# Two helices against Immunity protein 26

A tyrosine with a proline for a neighbour marks this site on Immunity protein 26 from Paracoccaceae. Around it lie a loop carrying a phenylalanine, a helical stretch with acidic residues nearby, and the end of the chain. Facing them is a 64-residue minibinder with two helices. All structures and binding outcomes here are computed, and none has been measured.

Target sequence: MQPPQLADIFLIPLMDGDFAVGQVVNAKDTPEGTVLCILTLLKSAPDWPPSPIHYSEAIALVLTQTASLTDGTWQTVGFEAVPALERVFDLEKAVASNFENLTVHDPAILEAFVNACHGLYPWDGFPDSQFFTKLLIHPDRIPSTAKMKSQFPS

Starting binder: MRRRRRLRYILIPFWWLLQRLSKRFRKLTDKKDSDGTKKERKILRRALIEALRAFLEFLEDFRE

Backbone model:
């Protein structure tokens, strides 16, 4: 097991056997035991080489605990250049406030989130129907692949 | 017949999340206390409560 490092590209397992792509974009300035990551709609597999992620592919920017990266549940598959995120995130301000304005999410919640982005977990599956929407960089851009509870097949 | 299949299928993601969080909770309670693990436990407990509430509210909605 390795500590998560800046620029690490990792795979989050999906319930359909595919993997969602994410990247560590800050590890040195975040509170102990946490990392800042982008999550994307990109899918990959463990034996495919990673490629750089463009800022426009990031659907969420999240602070999370390192446990799933360190225990290998989120498999690190390499590293690539981190996209410029200043359009959507003021890192300097976040560091100055010790990230107190960002919620730290449990990795399993983020697993549910990426599954929901791909229609594998209901988007409105929490008591707060905006639970996943609030994680999006752009809350008005719910992934077209997302499904509400009413859309799950019988 | 159809209602029975629909309940079984849609229930899977809720069970999966609860199972995933429960596994994380068990691993974390086996560790010695530290400043980092206390905060991690609080976040995980909150996540588990939210997932349980989601599951229970789904069951109530389905009863209708």
């Amino acid at each position: 097991m390795q500590p998560p490092q800046l620029a690490d590209i990792f795979l989050i397992p999906l319930m359909d056997g595919d993997f969602a792509v994410g990247q560590v974009v800050n590890a040195k300035d975040t509170p102990e035991g946490t990392v800042l990551c982008i999550l994307t709609l990109l899918k990959s597999a463990p034996d495919w080489p990673p490629s750089p992620i463009h800022y426009s592919e990031a659907i969420a920017l999240v602070l999370t605990q390192t446990a799933s990266l360190t225990d290998g549940t989120w498999q690190t598959v390499g590293f690539e250049a981190v996209p410029a995120l200043e359009r959507v995130f003021d890192l300097e301000k976040a560091v100055a406030s010790n990230f107190e304005n960002l919620t730290v999410h449990d990795p399993a919640i983020l697993e549910a989130f990426v599954n929901a982005c791909h229609g594998l977990y209901p988007w409105d599956g929490f008591p707060d129907s905006q639970f996943f929407t609030k994680l999006l960089i752009h809350p008005d851009r719910i992934p077209s692949t997302a499904k509400m509870k009413s859309q799950f097949p019988s | 017949m159809r209602r029975r299949r629909r309940l079984r299928y849609i229930l899977i993601p809720f069970w999966w999340l609860l199972q995933r969080l429960s596994k994380r909770f068990r691993k974390l309670t086996d560790k010695k206390d530290s400043d980092g693990t206390k905060k991690e436990r609080k976040i995980l407990r909150r996540a588990l409560i939210e997932a349980l509430r989601a599951f229970l509210e789904f069951l109530e909605d389905f009863r209708e």

A script chooses the swaps, and each design is built on and compared with the incumbent, the best so far. Swaps always refer to the binder. They come in pairs, so the reasons offered for outcomes are inferences.

## Helix 2 and the target's F126 loop

The first design is R6P/A54I. Binder R6 rests against target S154, and A54 against target F126. Judged against the incumbent, predicted binding is weaker. Proline only grazes S154, while isoleucine spreads over target G125, F126 and P127, and binder L17 loses target A108 and A112. The branched side chain may nudge the binder out of place, or proline may disturb helix 1.

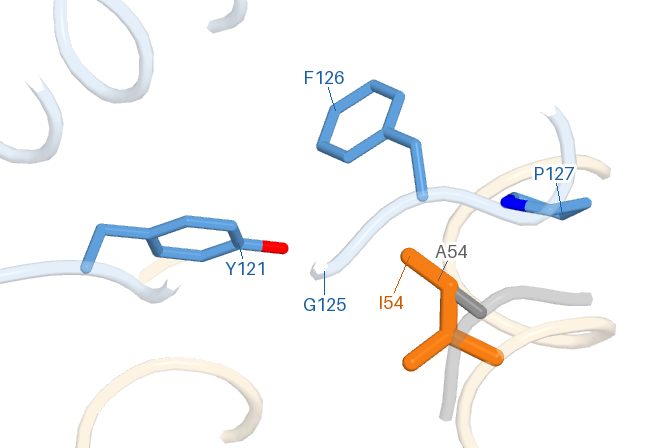
A54I beside target Y121, G125, F126 and P127, with the old side chain gray, the new one orange and the target blue. Dashes in these pictures mark polar contacts in a single prediction; the text goes by what most predictions agree on, which may be fewer bonds.

R53K/A54K changes an arginine lying on target P127 and the alanine on target F126. The model marks it as sharply affinity-lowering. K53 hardly reaches P127. K54 hydrogen-bonds to the backbone of target D124 but brings its positive charge near target K149, and that repulsion may outweigh the new bond. The starting design stays.

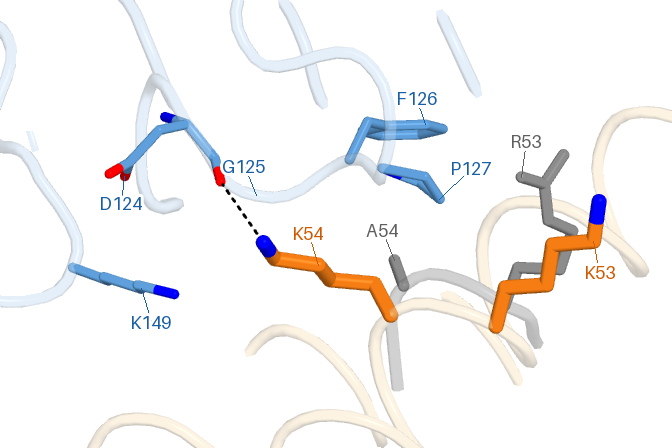
A54K and R53K with target D124, G125, F126, P127 and K149.

In E50R/D61G, the outgoing glutamate leans on target F126 and the aspartate forms a salt bridge with target K149. Predicted binding heads steeply downward. The binder cannot be placed reliably, so there are no new contacts to read. Both swaps remove negative charge, and glycine also tends to loosen a helix.

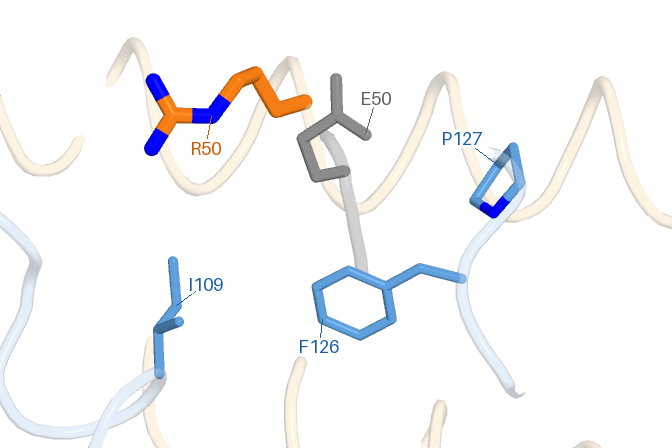
E50R near target I109, F126 and P127.

L17E/A54E replaces a helix 1 leucine nestled among target A108, A112, Y121 and F126, along with the alanine beside F126. In the model it behaves as a badly compromised binder, with no dependable placement. Burying carboxylates against such a nonpolar surface would probably cost them their water and offer little in return.

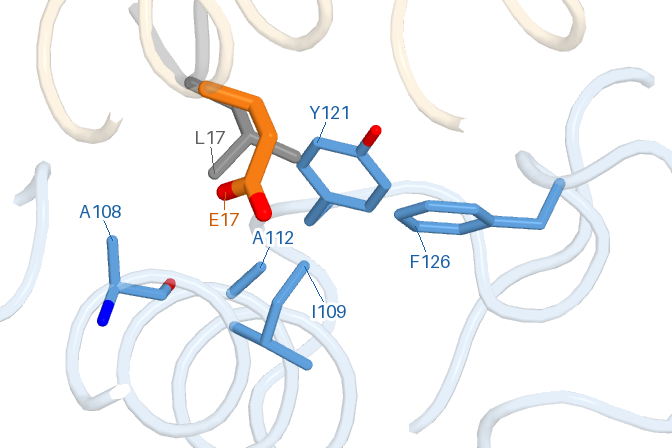
L17E laid onto the earlier design's pose, among target A108, I109, A112, Y121 and F126.

## Along both helices

M1H/I10L pairs the first residue, which has no lasting target contact, with an isoleucine touching target K149 and F152. The calculation suggests better binding, and this becomes the incumbent. L10 keeps both partners and adds target P122, while H1 still makes no steady contact. Binder R6 moves from target S154 to F152, although the D61 salt bridge and the A54 contact drop out. Leucine, which branches farther from the backbone and suits helices well, is the likelier contributor, but neither swap is tested alone.

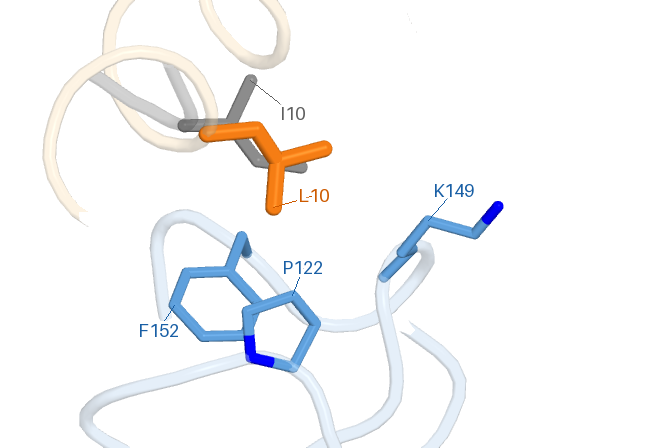
I10L with target P122, K149 and F152.

Next is L21I/E50L, where the old residues touch target A108 and F126 respectively. Set against the new incumbent, it gives much weaker predicted binding and an uncertain placement. Isoleucine's branch near the backbone may fit poorly at 21, or position 50 may need its glutamate.

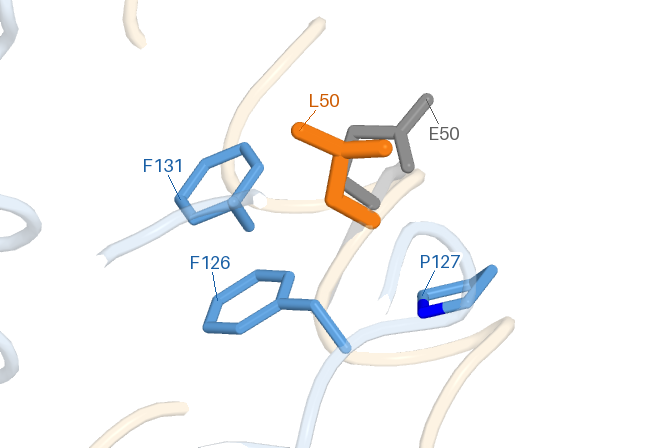
E50L laid onto the earlier design's pose, near target F126, P127 and F131.

L28I/I43Q alters a leucine with no steady target contact and an isoleucine lying across target Q65, V104 and D106. The prediction classes it as affinity-lowering. I28 remains uninvolved, while Q43 hydrogen-bonds to Q65, keeps V104 and loses D106. An exposed hydrogen bond competes with water and may not repay the lost packing.

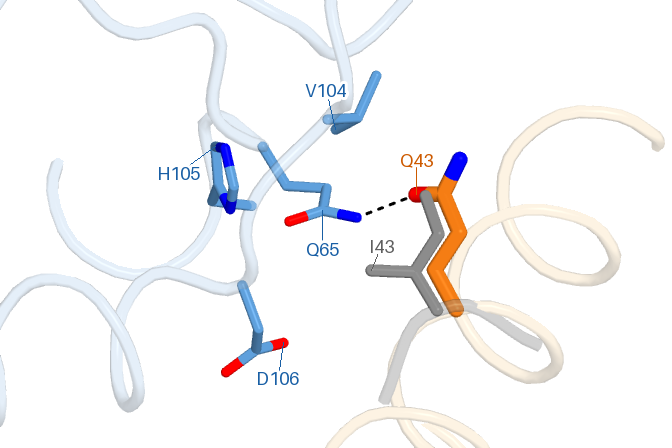
I43Q with target Q65, V104, H105 and D106.

P13V/L44N takes a proline tucked against target M15, Y121 and P122, and a leucine that just brushes target D106. The computed direction for binding is far downward, and the docking is unresolved. Valine may be awkward so close to Y121, while asparagine is a poor helix former that could unsettle helix 2.

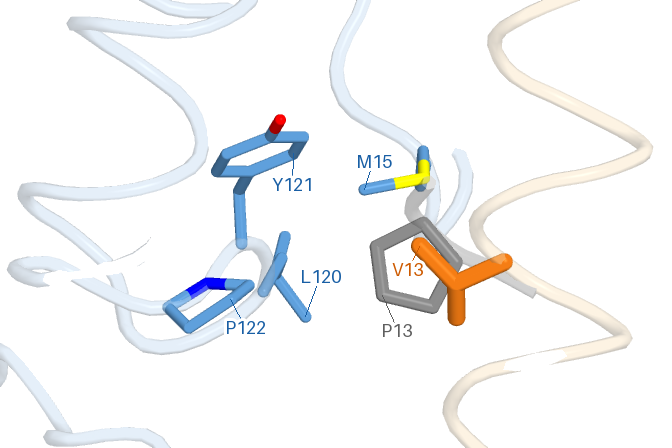
P13V laid onto the earlier design's pose, beside target M15, L120, Y121 and P122.

L17N/I43V changes the leucine in the patch around target A112 and Y121 and the isoleucine over target V104. It comes out as a much poorer binder in the model, which finds no trustworthy arrangement. Asparagine brings a polar amide to a greasy surface, and valine shortens the reach at 43.

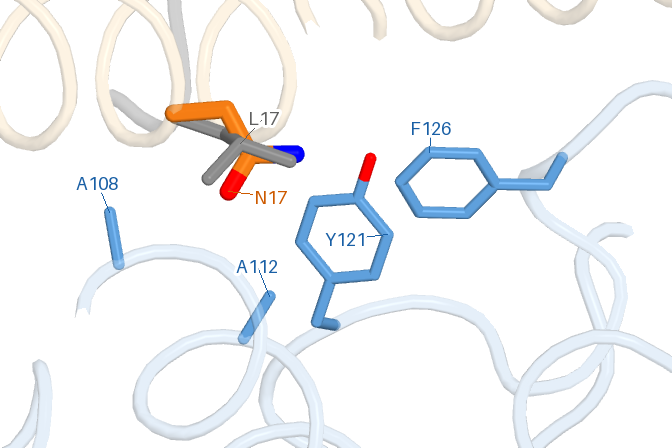
L17N laid onto the earlier design's pose, among target A108, A112, Y121 and F126.

## The aromatic side chains of helix 1

In F14W/L21I, the phenylalanine being replaced covers target Y121, P122 and G125, and the leucine meets target A108. The calculation points to far poorer binding, without a credible pose. Tryptophan may be too broad here, but L21I has now appeared in two large setbacks and could be responsible.

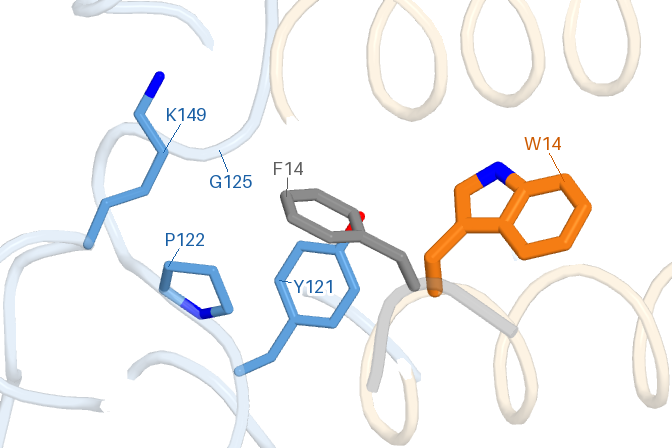
F14W near target Y121, P122, G125 and K149.

W16Y/E40Q swaps a tryptophan spanning target M15, E111, A112 and Y121, and a glutamate resting on target Q65. Compared with the incumbent, predicted binding is greatly diminished. Q40 still meets Q65, but Y16 holds on to M15 alone, and small gains elsewhere on helix 2 do not compensate. Tryptophan's double ring seems to bridge a surface that tyrosine cannot.

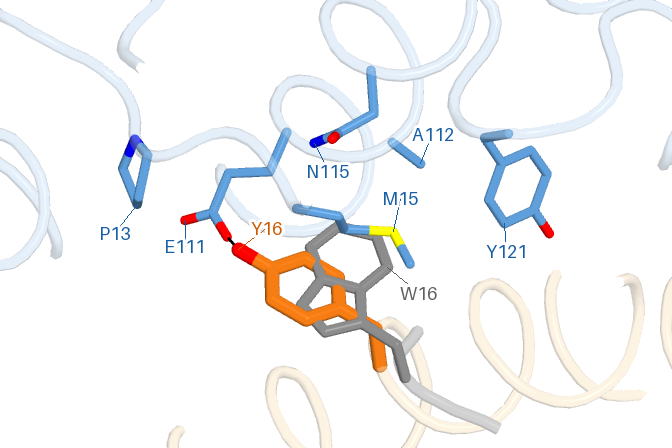
W16Y with target P13, M15, E111, A112, N115 and Y121.

F14S/W16Y changes both aromatic residues that touch target Y121. The model labels it strongly affinity-lowering and cannot settle on a pose. Serine removes the ring over target P122 and G125, probably compounding whatever is lost with the tryptophan.

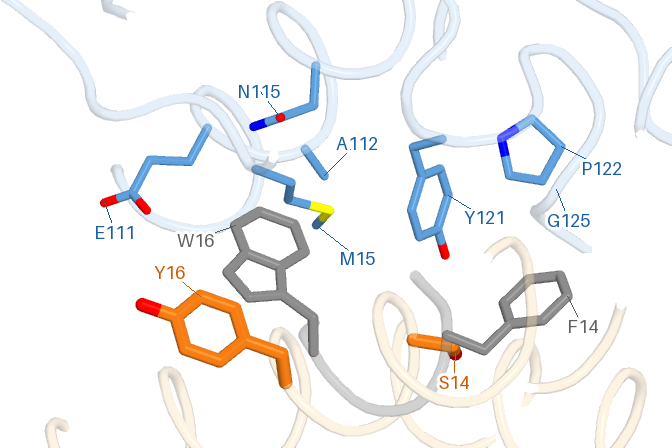
W16Y and F14S with target M15, E111, A112, N115, Y121, P122 and G125.

## Position 10 and the target's tail

L10W/E57H replaces the leucine among target P122, K149 and F152 and a glutamate on target P127. Predicted binding falls a long way. H57 keeps P127 and W10 keeps K149 and F152, but P122 is lost. Binder W16 also parts from target Y121, and L17 from target F126, as though the bulky ring levers helix 1 out of position.

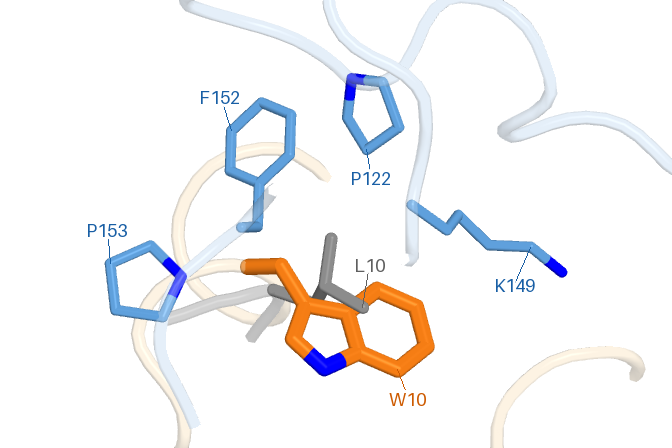
L10W with target P122, K149, F152 and P153.

L10V/I43H changes the same leucine and the isoleucine across target Q65, V104 and D106. The result is modelled as a severely weakened binder. V10 only skims target F152 and P153, and H43 makes glancing contact with Q65 and V104. Valine looks too short and histidine ill-shaped, loosening two well-separated parts of the interface.

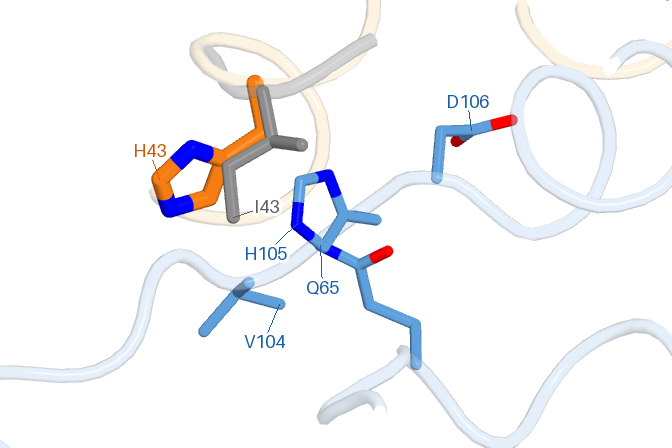
I43H with target Q65, V104, H105 and D106.

L10M/L17I exchanges two leucines, one by target F152 and one by target A112, for other hydrophobic residues. The prediction indicates much poorer binding, and the binder's position is in doubt. No contacts are available to explain it, though a loss from such mild swaps hints that shape matters as well as greasiness.

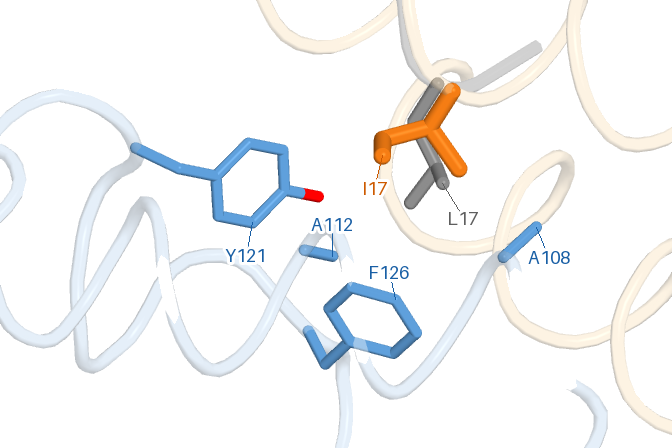
L17I among target A108, A112, Y121 and F126.

## Around the target's Y121 and I109

L17I/A47I alters the leucine against target Y121 and F126 and an alanine facing target I109. Relative to the incumbent, expected binding is far weaker, again with no reliable pose. Isoleucine may be the wrong shape at 17, too large at 47, or both.

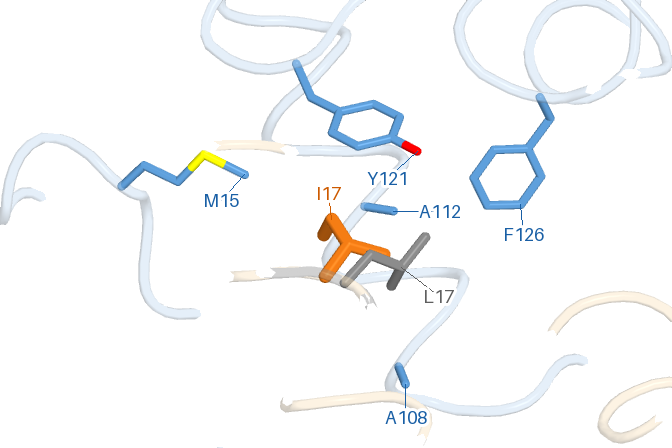
L17I with target M15, A108, A112, Y121 and F126.

L17Y/A47G revisits that leucine and alanine, with the same target neighbours. It is predicted to lower affinity heavily, and the complex is poorly defined. Tyrosine could overfill the leucine's space, while glycine removes the methyl group that met target I109 and makes the helix more flexible.

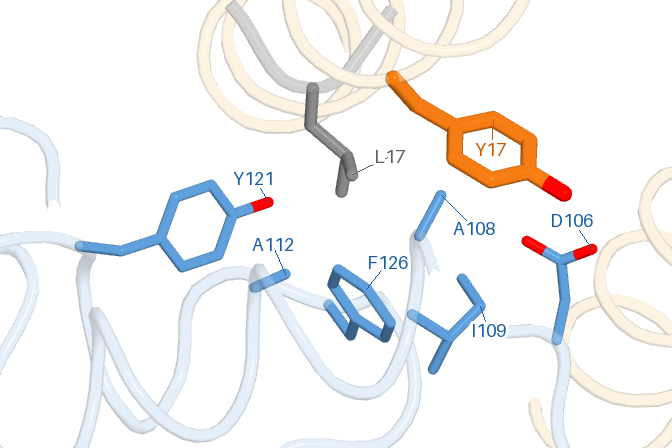
L17Y with target D106, A108, I109, A112, Y121 and F126.

P13A/F14Y changes neighbours that both touch target Y121 and P122, with the proline also reaching target M15 and the phenylalanine target G125. Predicted binding moves upward, and the design takes over as incumbent. A13 touches only Y121. Y14 keeps Y121 and G125, gives up P122, and hydrogen-bonds to the G125 backbone. Binder Y9 gains a hydrogen bond to the backbone of target L120 and shifts from target P153 to F152. Alanine may allow a more regular helix without valine's bulk, while tyrosine adds a hydroxyl to a ring that already fits. The credit cannot be split between them.

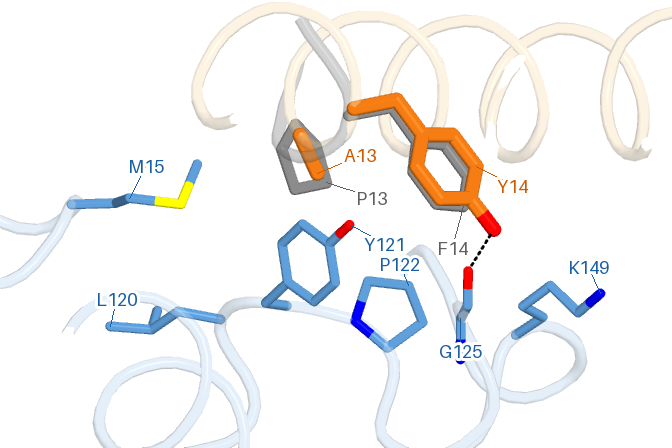
F14Y and P13A with target M15, L120, Y121, P122, G125 and K149.

L17V/R53Q replaces the leucine, now touching target A112, Y121 and F126, and the arginine on target P127. In the model it is a weaker binder than the incumbent. V17 loses F126, Q53 scarcely meets P127, and the hydrogen bonds from binder Y9 and Y14 both disappear. Shorter side chains may let the binder slip enough to break them.

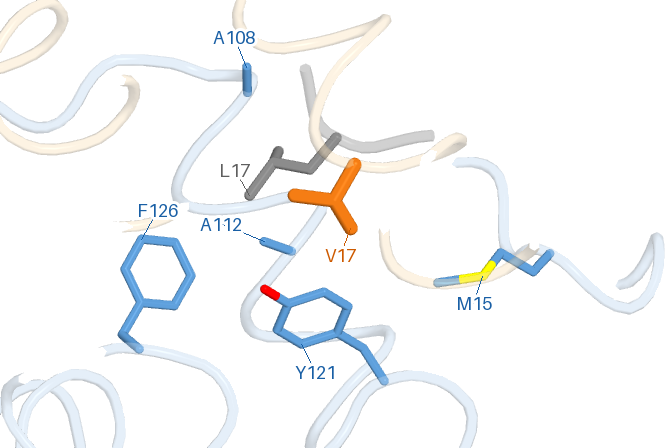
L17V with target M15, A108, A112, Y121 and F126.

## What the target wants

The best design overall carries M1H/I10L/P13A/F14Y. It is predicted to bind far better than the start, and its modelled interface is confident.

Final binder: HRRRRRLRYLLIAYWWLLQRLSKRFRKLTDKKDSDGTKKERKILRRALIEALRAFLEFLEDFRE

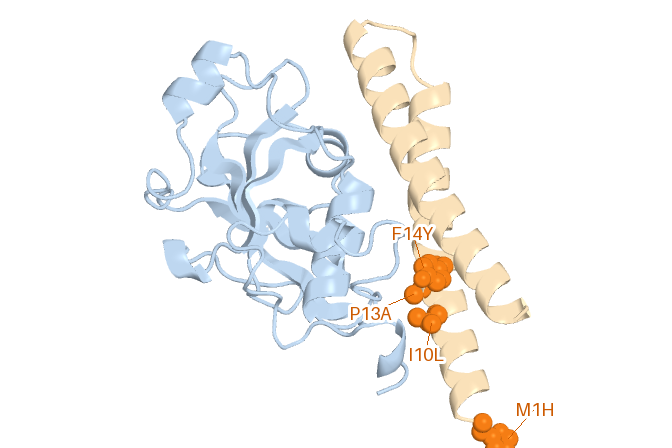
The final complex, with the target pale blue, the binder pale orange and side chains that differ from the start as orange spheres.

The predictions favor a closely fitted hydrophobic face on helix 1, centred on target Y121. That means leucine at binder position 10 against target P122 and F152, a small alanine at 13, tryptophan at 16 across target M15 and A112, and leucine at 17 reaching target F126. Every design that replaces L17 loses ground, though always with a second swap present. Tyrosines at 9 and 14 combine ring contacts with hydrogen bonds to the target backbone.

Farther along, binder L21 meets target A108, while R20, R24 and K27 form salt bridges with target E111, D106 and D71. Those charged positions are never varied, so their value is inferred from the structure alone. On helix 2, the predictions favor keeping isoleucine at 43 over target V104, alanines at 47 and 54, and the long side chains of E50, R53 and E57 along target F126 and P127.

They disfavor polar or charged residues at 17, extra bulk at 10, 47 and 54, positive charge near target K149, and shrinking the rings at 14 and 16. Even swaps between similar hydrophobic residues call for care, and a new hydrogen bond looks most useful when the packing around it survives.